# Fitting a minibinder to a PilZ domain protein

A lone phenylalanine stands out in a target loop otherwise made of charged and polar residues. Together with nearby aliphatic side chains, it offers a binder a hydrophobic surface bordered by lysines and acids. The target is a PilZ domain-containing protein from Bacillaceae, possibly just one domain of it.

Target sequence: MRFRREDTFRYQFEEPVECNFRIIKVEKKDFTSKSGKAQIYDISEGGLKLTIPLDIPLKGKNIEIEVSFKLNEEDLKVTGILIWSKNMYTHYSYGVQFTIDHSLRKKLIEELKVYSKGIAVIKKKRN

The starting minibinder, 87 residues long: QNQSQNSSGNVFSIDDLYLIAKIMVQLAAFNGDEEDFEEFFEEFKDIVQEAAKEQGLDSPEEKEEVEEILEEFQTRMRAYIEEKQNQ

This is the structural model for those sequences.
């Protein structure tokens, strides 16, 4: 289905994008942590995959984070819930499902389209 | 005015506070900032004690037990941070 690629607009980065994260809610109650560093491996319309040096035992708990990063010139700040984890060698991978409003989602998609078009142009020149 | 209106919906369960503490300890260790943990832990003690009181754990025996758990947790977390900073 063509919808999966364009409507989800998934982009896997060749090199991970450096970001800052922080916890902002645990079990839907406000709690704001200090920031930590993380790396984003892919971004889609509905979420992102990142690695964090923290072992966060999800175990059915609702944990919401804030992720700050830059794709082009503008700083982006998104929120989402950790929906899965994978214990890797020396780090942990997490899937994040966005909890952002329509306006921020539209801005994120526009930033991703600009970023991905630059990469697509490079790929066409090589092929 | 005797308004401890801590039932605003942001009161954490003891289990959730333990999870929060584990997250904060790891964050302090990876950021290399023990002072962040100590600052957090001072505030965390107050939050845990209030949560315990909200759940009816406020007899002298129960208060003492909560304090002992907090002290043991703090000691173990300091050791964890120190260990991670030496790796």
């Amino acid at each position: 289905m063509r919808f999966r690629r364009e409507d989800t607009f998934r982009y896997q980065f060749e090199e991970p994008v450096e970001c800052n994260f922080r916890i902002i809610k645990v079990e839907k109650k406000d709690f704001t942590s200090k920031s930590g560093k993380a790396q984003i491996y892919d971004i889609s319309e509905g979420g992102l995959k990142l690695t964090i040096p923290l072992d966060i035992p999800l175990k059915g708990k609702n944990i919401e984070i804030e992720v700050s990063f830059k794709l082009n010139e503008e700083d982006l700040k998104v929120t989402g819930i950790l929906i899965w984890s994978k214990n890797m060698y020396t780090h942990y991978s997490y899937g994040v499902q966005f909890t952002i409003d329509h306006s921020l989602r539209k801005k994120l998609i526009e930033e991703l389209k600009v970023y991905s078009k630059g990469i697509a142009v490079i790929k066409k020149k090589r092929n | 005015q005797n308004q401890s209106q801590n039932s605003s919906g942001n009161v954490f369960s003891i289990d959730d506070l333990y999870l929060i503490a584990k997250i904060m300890v790891q964050l302090a260790a990876f950021n290399g900032d023990e002072e962040d943990f100590e600052e957090f832990f001072e505030e965390f003690k107050d939050i845990v004690q209030e949560a315990a009181k909200e759940q009816g754990l406020d007899s002298p025996e129960e208060k003492e037990e909560v304090e002992e758990i907090l002290e043991e947790f703090q000691t173990r977390m300091r050791a964890y941070i120190e260990e991670k900073q030496n790796q």

All structures and outcomes here come from computation, not from measurement. In each trial, a script mutated the current lead, meaning the best binder so far.

## Trial 1: isoleucine 23 to tyrosine, aspartate 36 to glutamate

Predicted affinity fell sharply with this pair. In the starting binder, Ile23 on helix 1 lay against the target's own Ile23 and Ile56, while Asp36 on helix 2 formed a salt bridge with target Lys34. The variant could not be placed reliably. Tyrosine may have been too bulky, but the trial did not separate the mutations.

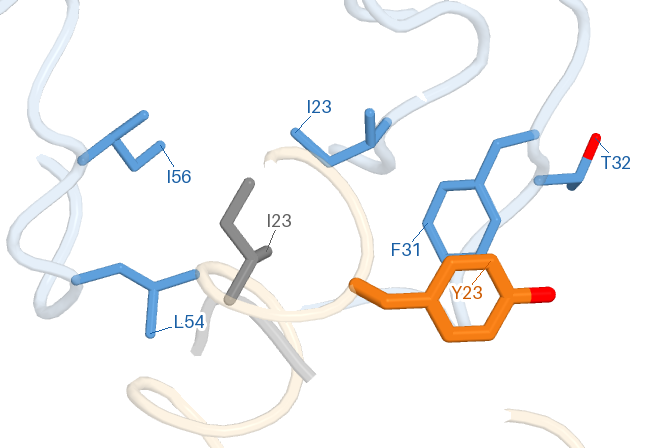
Isoleucine 23 to tyrosine, overlaid on the earlier pose, with the old side chain gray, the new one orange and target residues, including Ile23 and Ile56, blue. These views use one predicted model apiece and draw its polar contacts as dashes; the discussion ignores those that don't recur across predictions.

## Trial 2: methionine 24 to tryptophan, aspartate 36 to tryptophan

The double tryptophan came out behind. Trp24 kept methionine's contacts with target Phe31 and Ser33 and also reached Lys34. Trp36 touched that lysine but could not pair with its charge, and binder Leu27 lost contact with it. The added bulk apparently did not repay those losses.

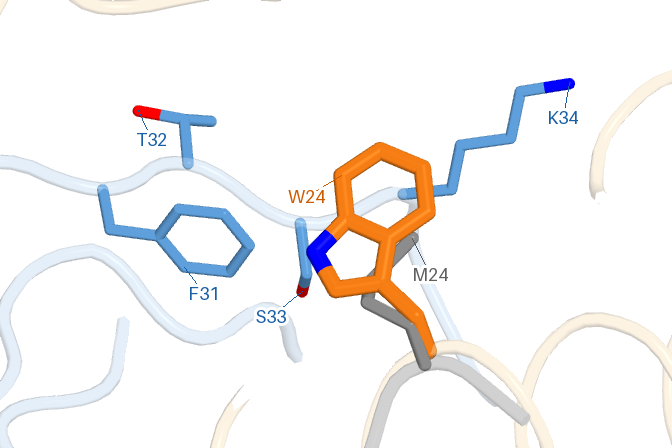
Methionine 24 to tryptophan, beside target Phe31, Ser33 and Lys34.

## Trial 3: glutamine 26 to arginine

Arginine at this helix 1 position was predicted to be harmful. Like glutamine, it touched target Leu54 and hydrogen-bonded to the backbone of Asp55, but it traded packing against that aspartate for a salt bridge. The contacts do not readily explain the decline.

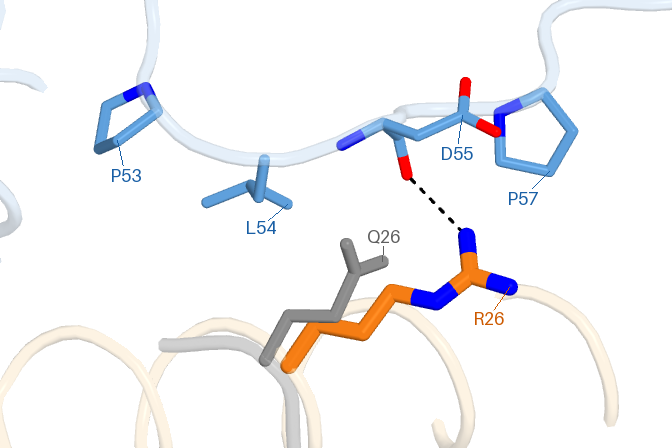
Glutamine 26 to arginine, near target Leu54 and Asp55.

## Trial 4: asparagine 10 to phenylalanine, leucine 19 to tyrosine, leucine 27 to isoleucine

This combination finished far behind the current lead. On helix 1, Leu19 had rested against target Pro57 and Ile63, and Leu27 against target Lys34 and Leu54. Asn10, in a binder loop, had only grazed target Lys29 and Asp30. No dependable model of the new complex emerged.

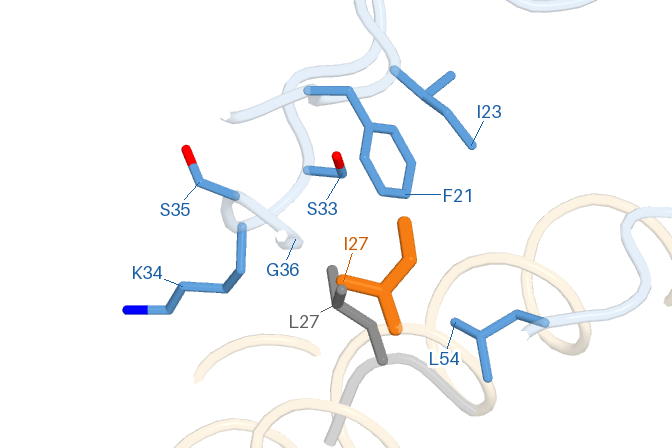
Leucine 27 to isoleucine, among target Phe21, Lys34 and Leu54.

## Trial 5: leucine 19 to tyrosine, leucine 27 to isoleucine

Predicted affinity fell, though less steeply. Tyr19 added a hydrogen bond to the backbone of target Pro57 and reached Lys61, while Ile27 exchanged target Lys34 for Phe21. Binder Asp16 and Gln26 lost some packing, perhaps offsetting the gains. Only Phe10 distinguished trial 4 from this one, so it seems to have deepened that drop.

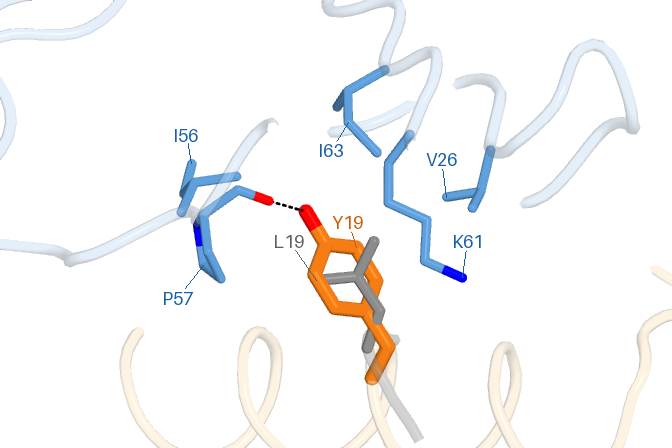
Leucine 19 to tyrosine, with target Pro57, Lys61 and Ile63.

## Trial 6: leucine 19 to threonine, phenylalanine 30 to tyrosine

These helix 1 mutations were predicted to be harmless, but brought no clear gain and were not kept. Thr19 stayed on target Pro57 and touched Lys61 instead of Ile63. Tyr30 retained target Pro53 but let go of Leu54. Both positions appeared to tolerate a hydroxyl group.

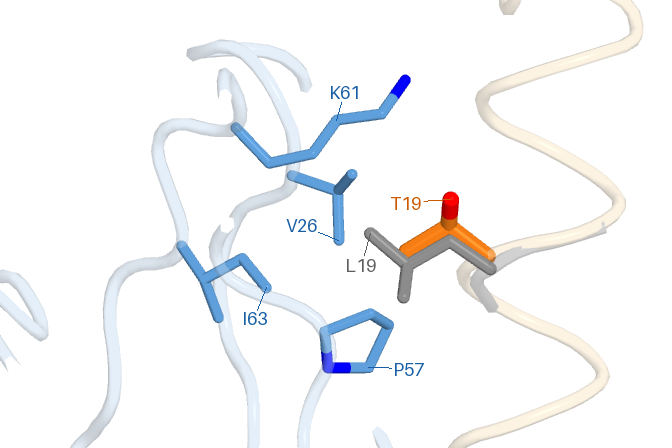
Leucine 19 to threonine, beside target Pro57, Lys61 and Ile63.

## Trial 7: aspartate 15 to tyrosine, leucine 19 to methionine, aspartate 36 to histidine

The prediction put this variant behind. Tyr15 leaned on target Lys61, which aspartate had only brushed, and Met19 added the same lysine to leucine's contacts. His36 remained against target Lys34 without the salt bridge. As in trial 2, losing that negative charge was a plausible cost, though it was not tested alone.

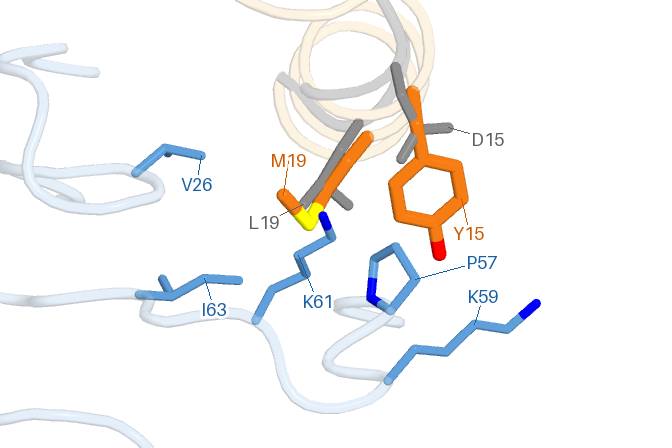
Leucine 19 to methionine and aspartate 15 to tyrosine, near target Pro57, Lys61 and Ile63.

## Trial 8: aspartate 15 to serine, isoleucine 20 to serine, isoleucine 23 to leucine

Together these were predicted to be very harmful, and the binder's placement became uncertain. Ile20, in the middle of helix 1, had covered target Val26 and Phe31, a turn away from binder Ile23. A small, polar serine would probably leave that surface exposed, although the other mutations may have contributed.

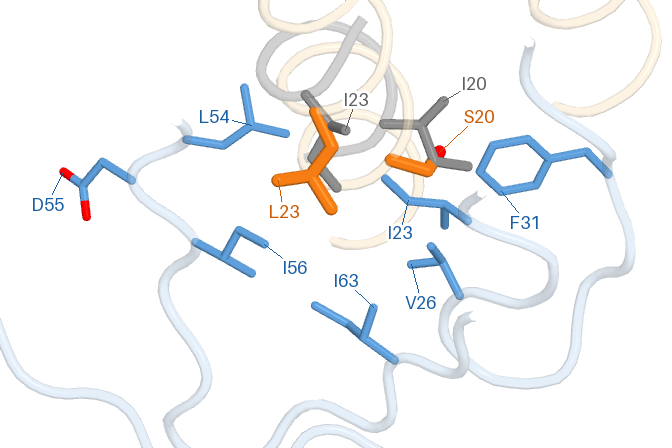
Isoleucine 23 to leucine and isoleucine 20 to serine, with target Ile23, Val26 and Phe31.

## Trial 9: asparagine 10 to aspartate

With aspartate at position 10, predicted affinity stayed about level, and the starting design remained the current lead. Asparagine had skimmed target Lys29 and Asp30, and aspartate skimmed only the lysine, probably too loosely for the charge to matter.

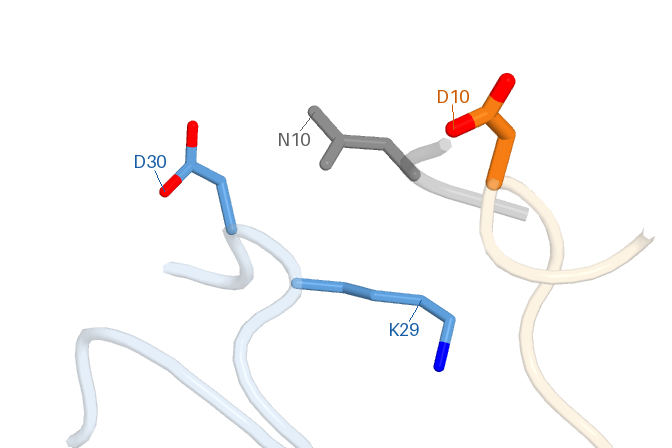
Asparagine 10 to aspartate, near target Lys29 and Asp30.

## Trial 10: asparagine 10 to tyrosine, isoleucine 20 to phenylalanine

A large fall in predicted affinity followed, with no trustworthy structure to inspect. Phe20 may have crowded target Val26 and Phe31, where isoleucine had fitted. However, trial 4 had already cast suspicion on an aromatic ring at binder position 10.

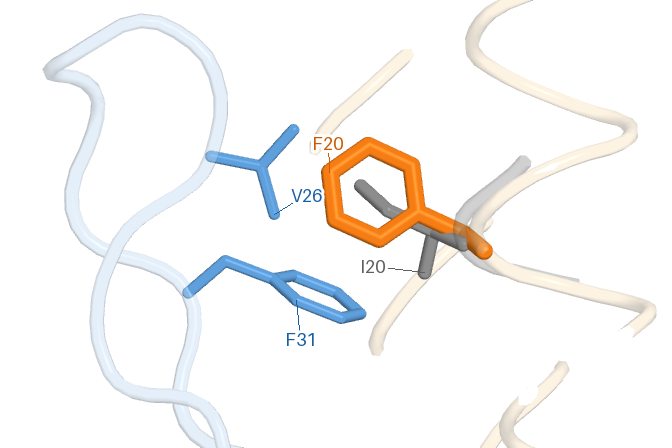
Isoleucine 20 to phenylalanine, beside target Val26 and Phe31.

## Trial 11: asparagine 10 to aspartate, asparagine 31 to phenylalanine

Predicted affinity rose, and both mutations entered the current lead. Binder Asn31, on helix 1, had hydrogen-bonded to the backbone of target Ser35. The new ring instead spread across target Phe21, Gly36, Lys37, Pro53 and Leu54. Asp10 remained peripheral and had made little difference alone, so the gain probably came from covering this partly hydrophobic patch.

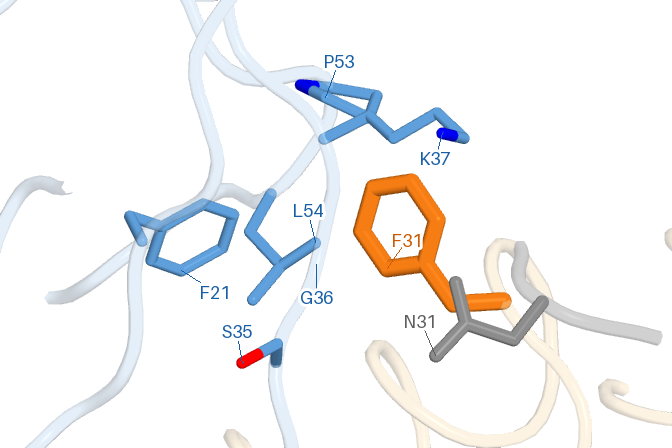
Asparagine 31 to phenylalanine, among target Phe21, Gly36, Pro53 and Leu54.

## Trial 12: glutamine 26 to arginine, glutamate 43 to glutamine

This pair came out far behind in the prediction. Gln26 had held target Leu54 and Asp55, whereas Glu43 on helix 2 had no consistent partner. Arginine had already been unfavorable alone, but without a credible pose, the size of the drop went unexplained.

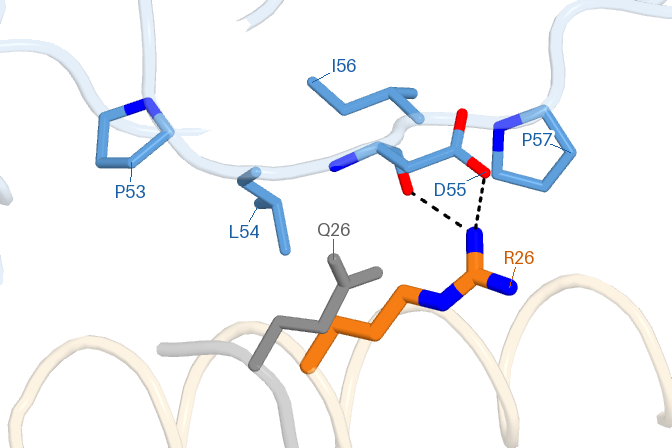
Glutamine 26 to arginine, with target Leu54, Asp55 and Ile56.

## Trial 13: phenylalanine 12 to methionine, glutamine 26 to arginine, glutamate 65 to glutamine

Predicted affinity again fell steeply, and the arrangement of the complex was unresolved. Besides replacing Gln26, the variant removed a ring in a binder loop that had touched target Val26 and Lys29. Glu65 on helix 3 had made no lasting contact, so it was a less obvious suspect.

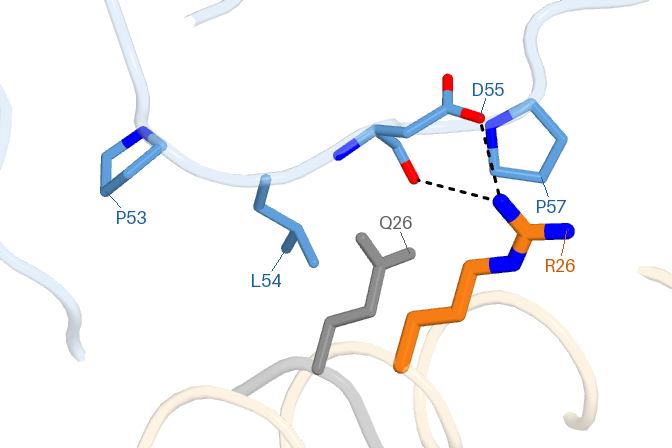
Glutamine 26 to arginine, alongside target Pro53, Leu54, Asp55 and Pro57.

## Trial 14: glutamine 26 to arginine, phenylalanine 40 to leucine, glutamate 43 to glutamine

This trio came out ahead and became the current lead. The binder shifted, and Arg26 kept the backbone hydrogen bond to target Asp55, added a salt bridge to it and moved from Leu54 to Pro57. On helix 2, Leu40 and Gln43 both settled against target Phe31, where their predecessors in the previous lead had made no stable contact. Gln43 also hydrogen-bonded to the backbone of target Thr32.

Only Leu40 separated this variant from trial 12, so it made the difference in this setting. Its smaller side chain may have allowed a pose in which the other mutations became useful.

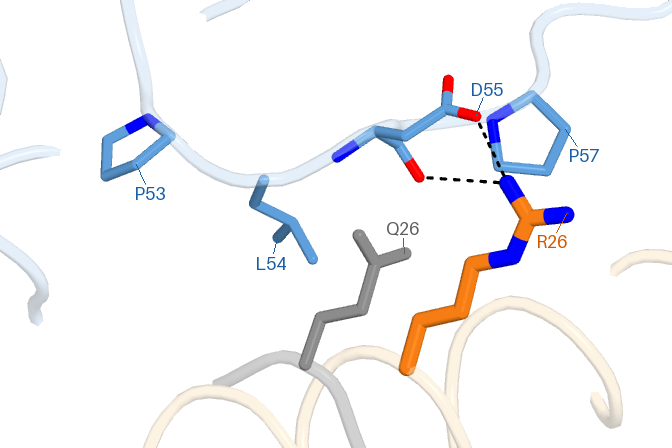
Glutamine 26 to arginine, beside target Asp55 and Pro57.

## Trial 15: phenylalanine 30 to valine, glutamine 43 to serine

Shortening both side chains was predicted to be harmful. Phe30 had covered target Phe21, Pro53 and Leu54, but valine scarcely reached the latter two. Ser43 lost glutamine's hold on target Phe31 and Thr32, and the binder moved. Either position, or both, may have needed the longer reach.

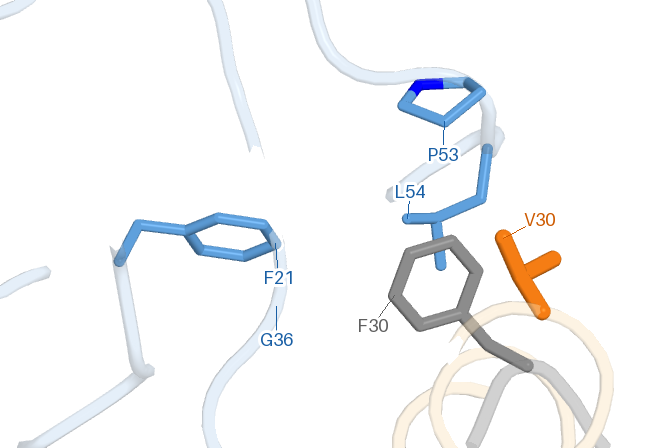
Phenylalanine 30 to valine, near target Phe21, Pro53 and Leu54.

## Trial 16: phenylalanine 12 to histidine, phenylalanine 31 to tyrosine

With these more polar rings, predicted affinity fell. His12 did not maintain phenylalanine's contact with target Lys29. Binder Tyr31 kept target Gly36 and gained Phe21, but left Lys34 and Ser35, where the current lead's ring rested. Lost packing at either site could account for the result.

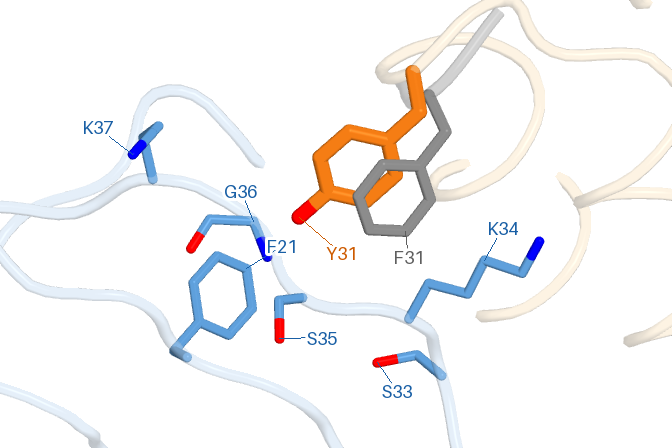
Phenylalanine 31 to tyrosine, among target Phe21, Lys34, Ser35 and Gly36.

## Trial 17: arginine 26 to tryptophan

Tryptophan at position 26 left the design far behind, with no reliable pose. Arginine had engaged both the backbone and the charge of target Asp55 while lying against Pro57. A rigid, neutral ring cannot supply that salt bridge and may also have fitted poorly.

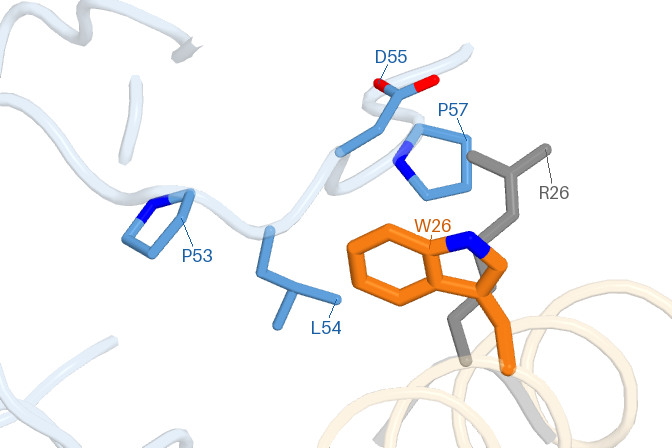
Arginine 26 to tryptophan, overlaid on the earlier pose near target Asp55 and Pro57.

## Trial 18: aspartate 36 to glutamate

Glutamate at position 36 was predicted to be helpful and was kept. It still lay against target Lys34, but a hydrogen bond to the lysine's backbone replaced the salt bridge, and binder Leu40 gained contact with target Ser33. The extra methylene probably brought that backbone within reach. This also pointed to Tyr23 as the problem in trial 1, although the surrounding design had since changed.

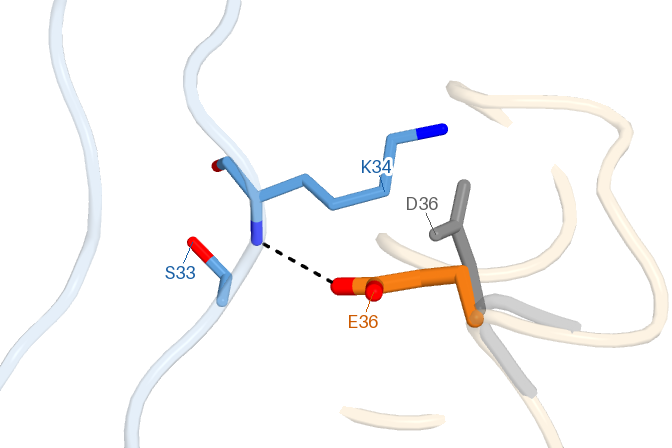
Aspartate 36 to glutamate, beside target Ser33 and Lys34.

## What this target wants from a binder

The design from trial 18 was the best overall, with predicted affinity far above the start and a confidently modelled interface. It carried Asp10, Arg26, Phe31, Glu36, Leu40 and Gln43.

Final sequence: QNQSQNSSGDVFSIDDLYLIAKIMVRLAAFFGDEEEFEELFEQFKDIVQEAAKEQGLDSPEEKEEVEEILEEFQTRMRAYIEEKQNQ

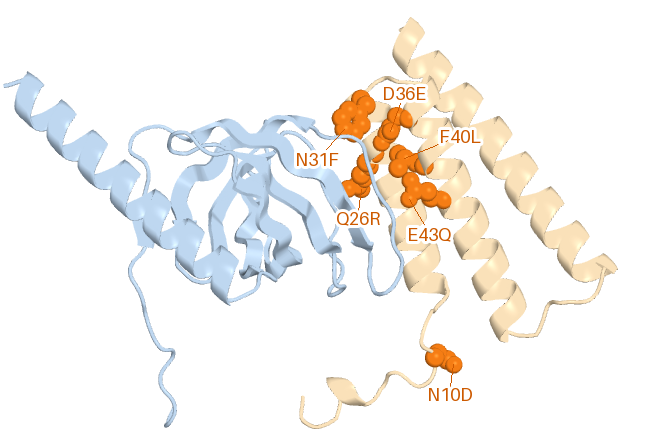
The final complex, with the target pale blue, the binder pale orange and side chains that differ from the start as orange spheres.

The predictions favored a hydrophobic face on helix 1. Aliphatic side chains at binder positions 19, 20, 23 and 27 together covered target Ile23, Val26, Phe31, Leu54, Pro57 and Ile63, with binder Met24 also against the phenylalanine. Binder Phe30 and Phe31 extended this face toward target Pro53 and Gly36, and binder Phe12 rested on target Lys29.

On helix 2, they favored leucine at 40 and glutamine at 43 against target Phe31, and glutamate at 36 reaching the backbone of target Lys34. Binder Arg26 paired with target Asp55, but came out ahead only in designs containing Leu40.

Designs fared worse with aromatic rings at binder positions 10, 20, 23 or 26, serine at 20, shortened side chains at 30 and 43, more polar rings at 12 and 31, or no acid at 36. Apart from tryptophan at 26, these changes came in combinations, so the predictions argue against each one only tentatively.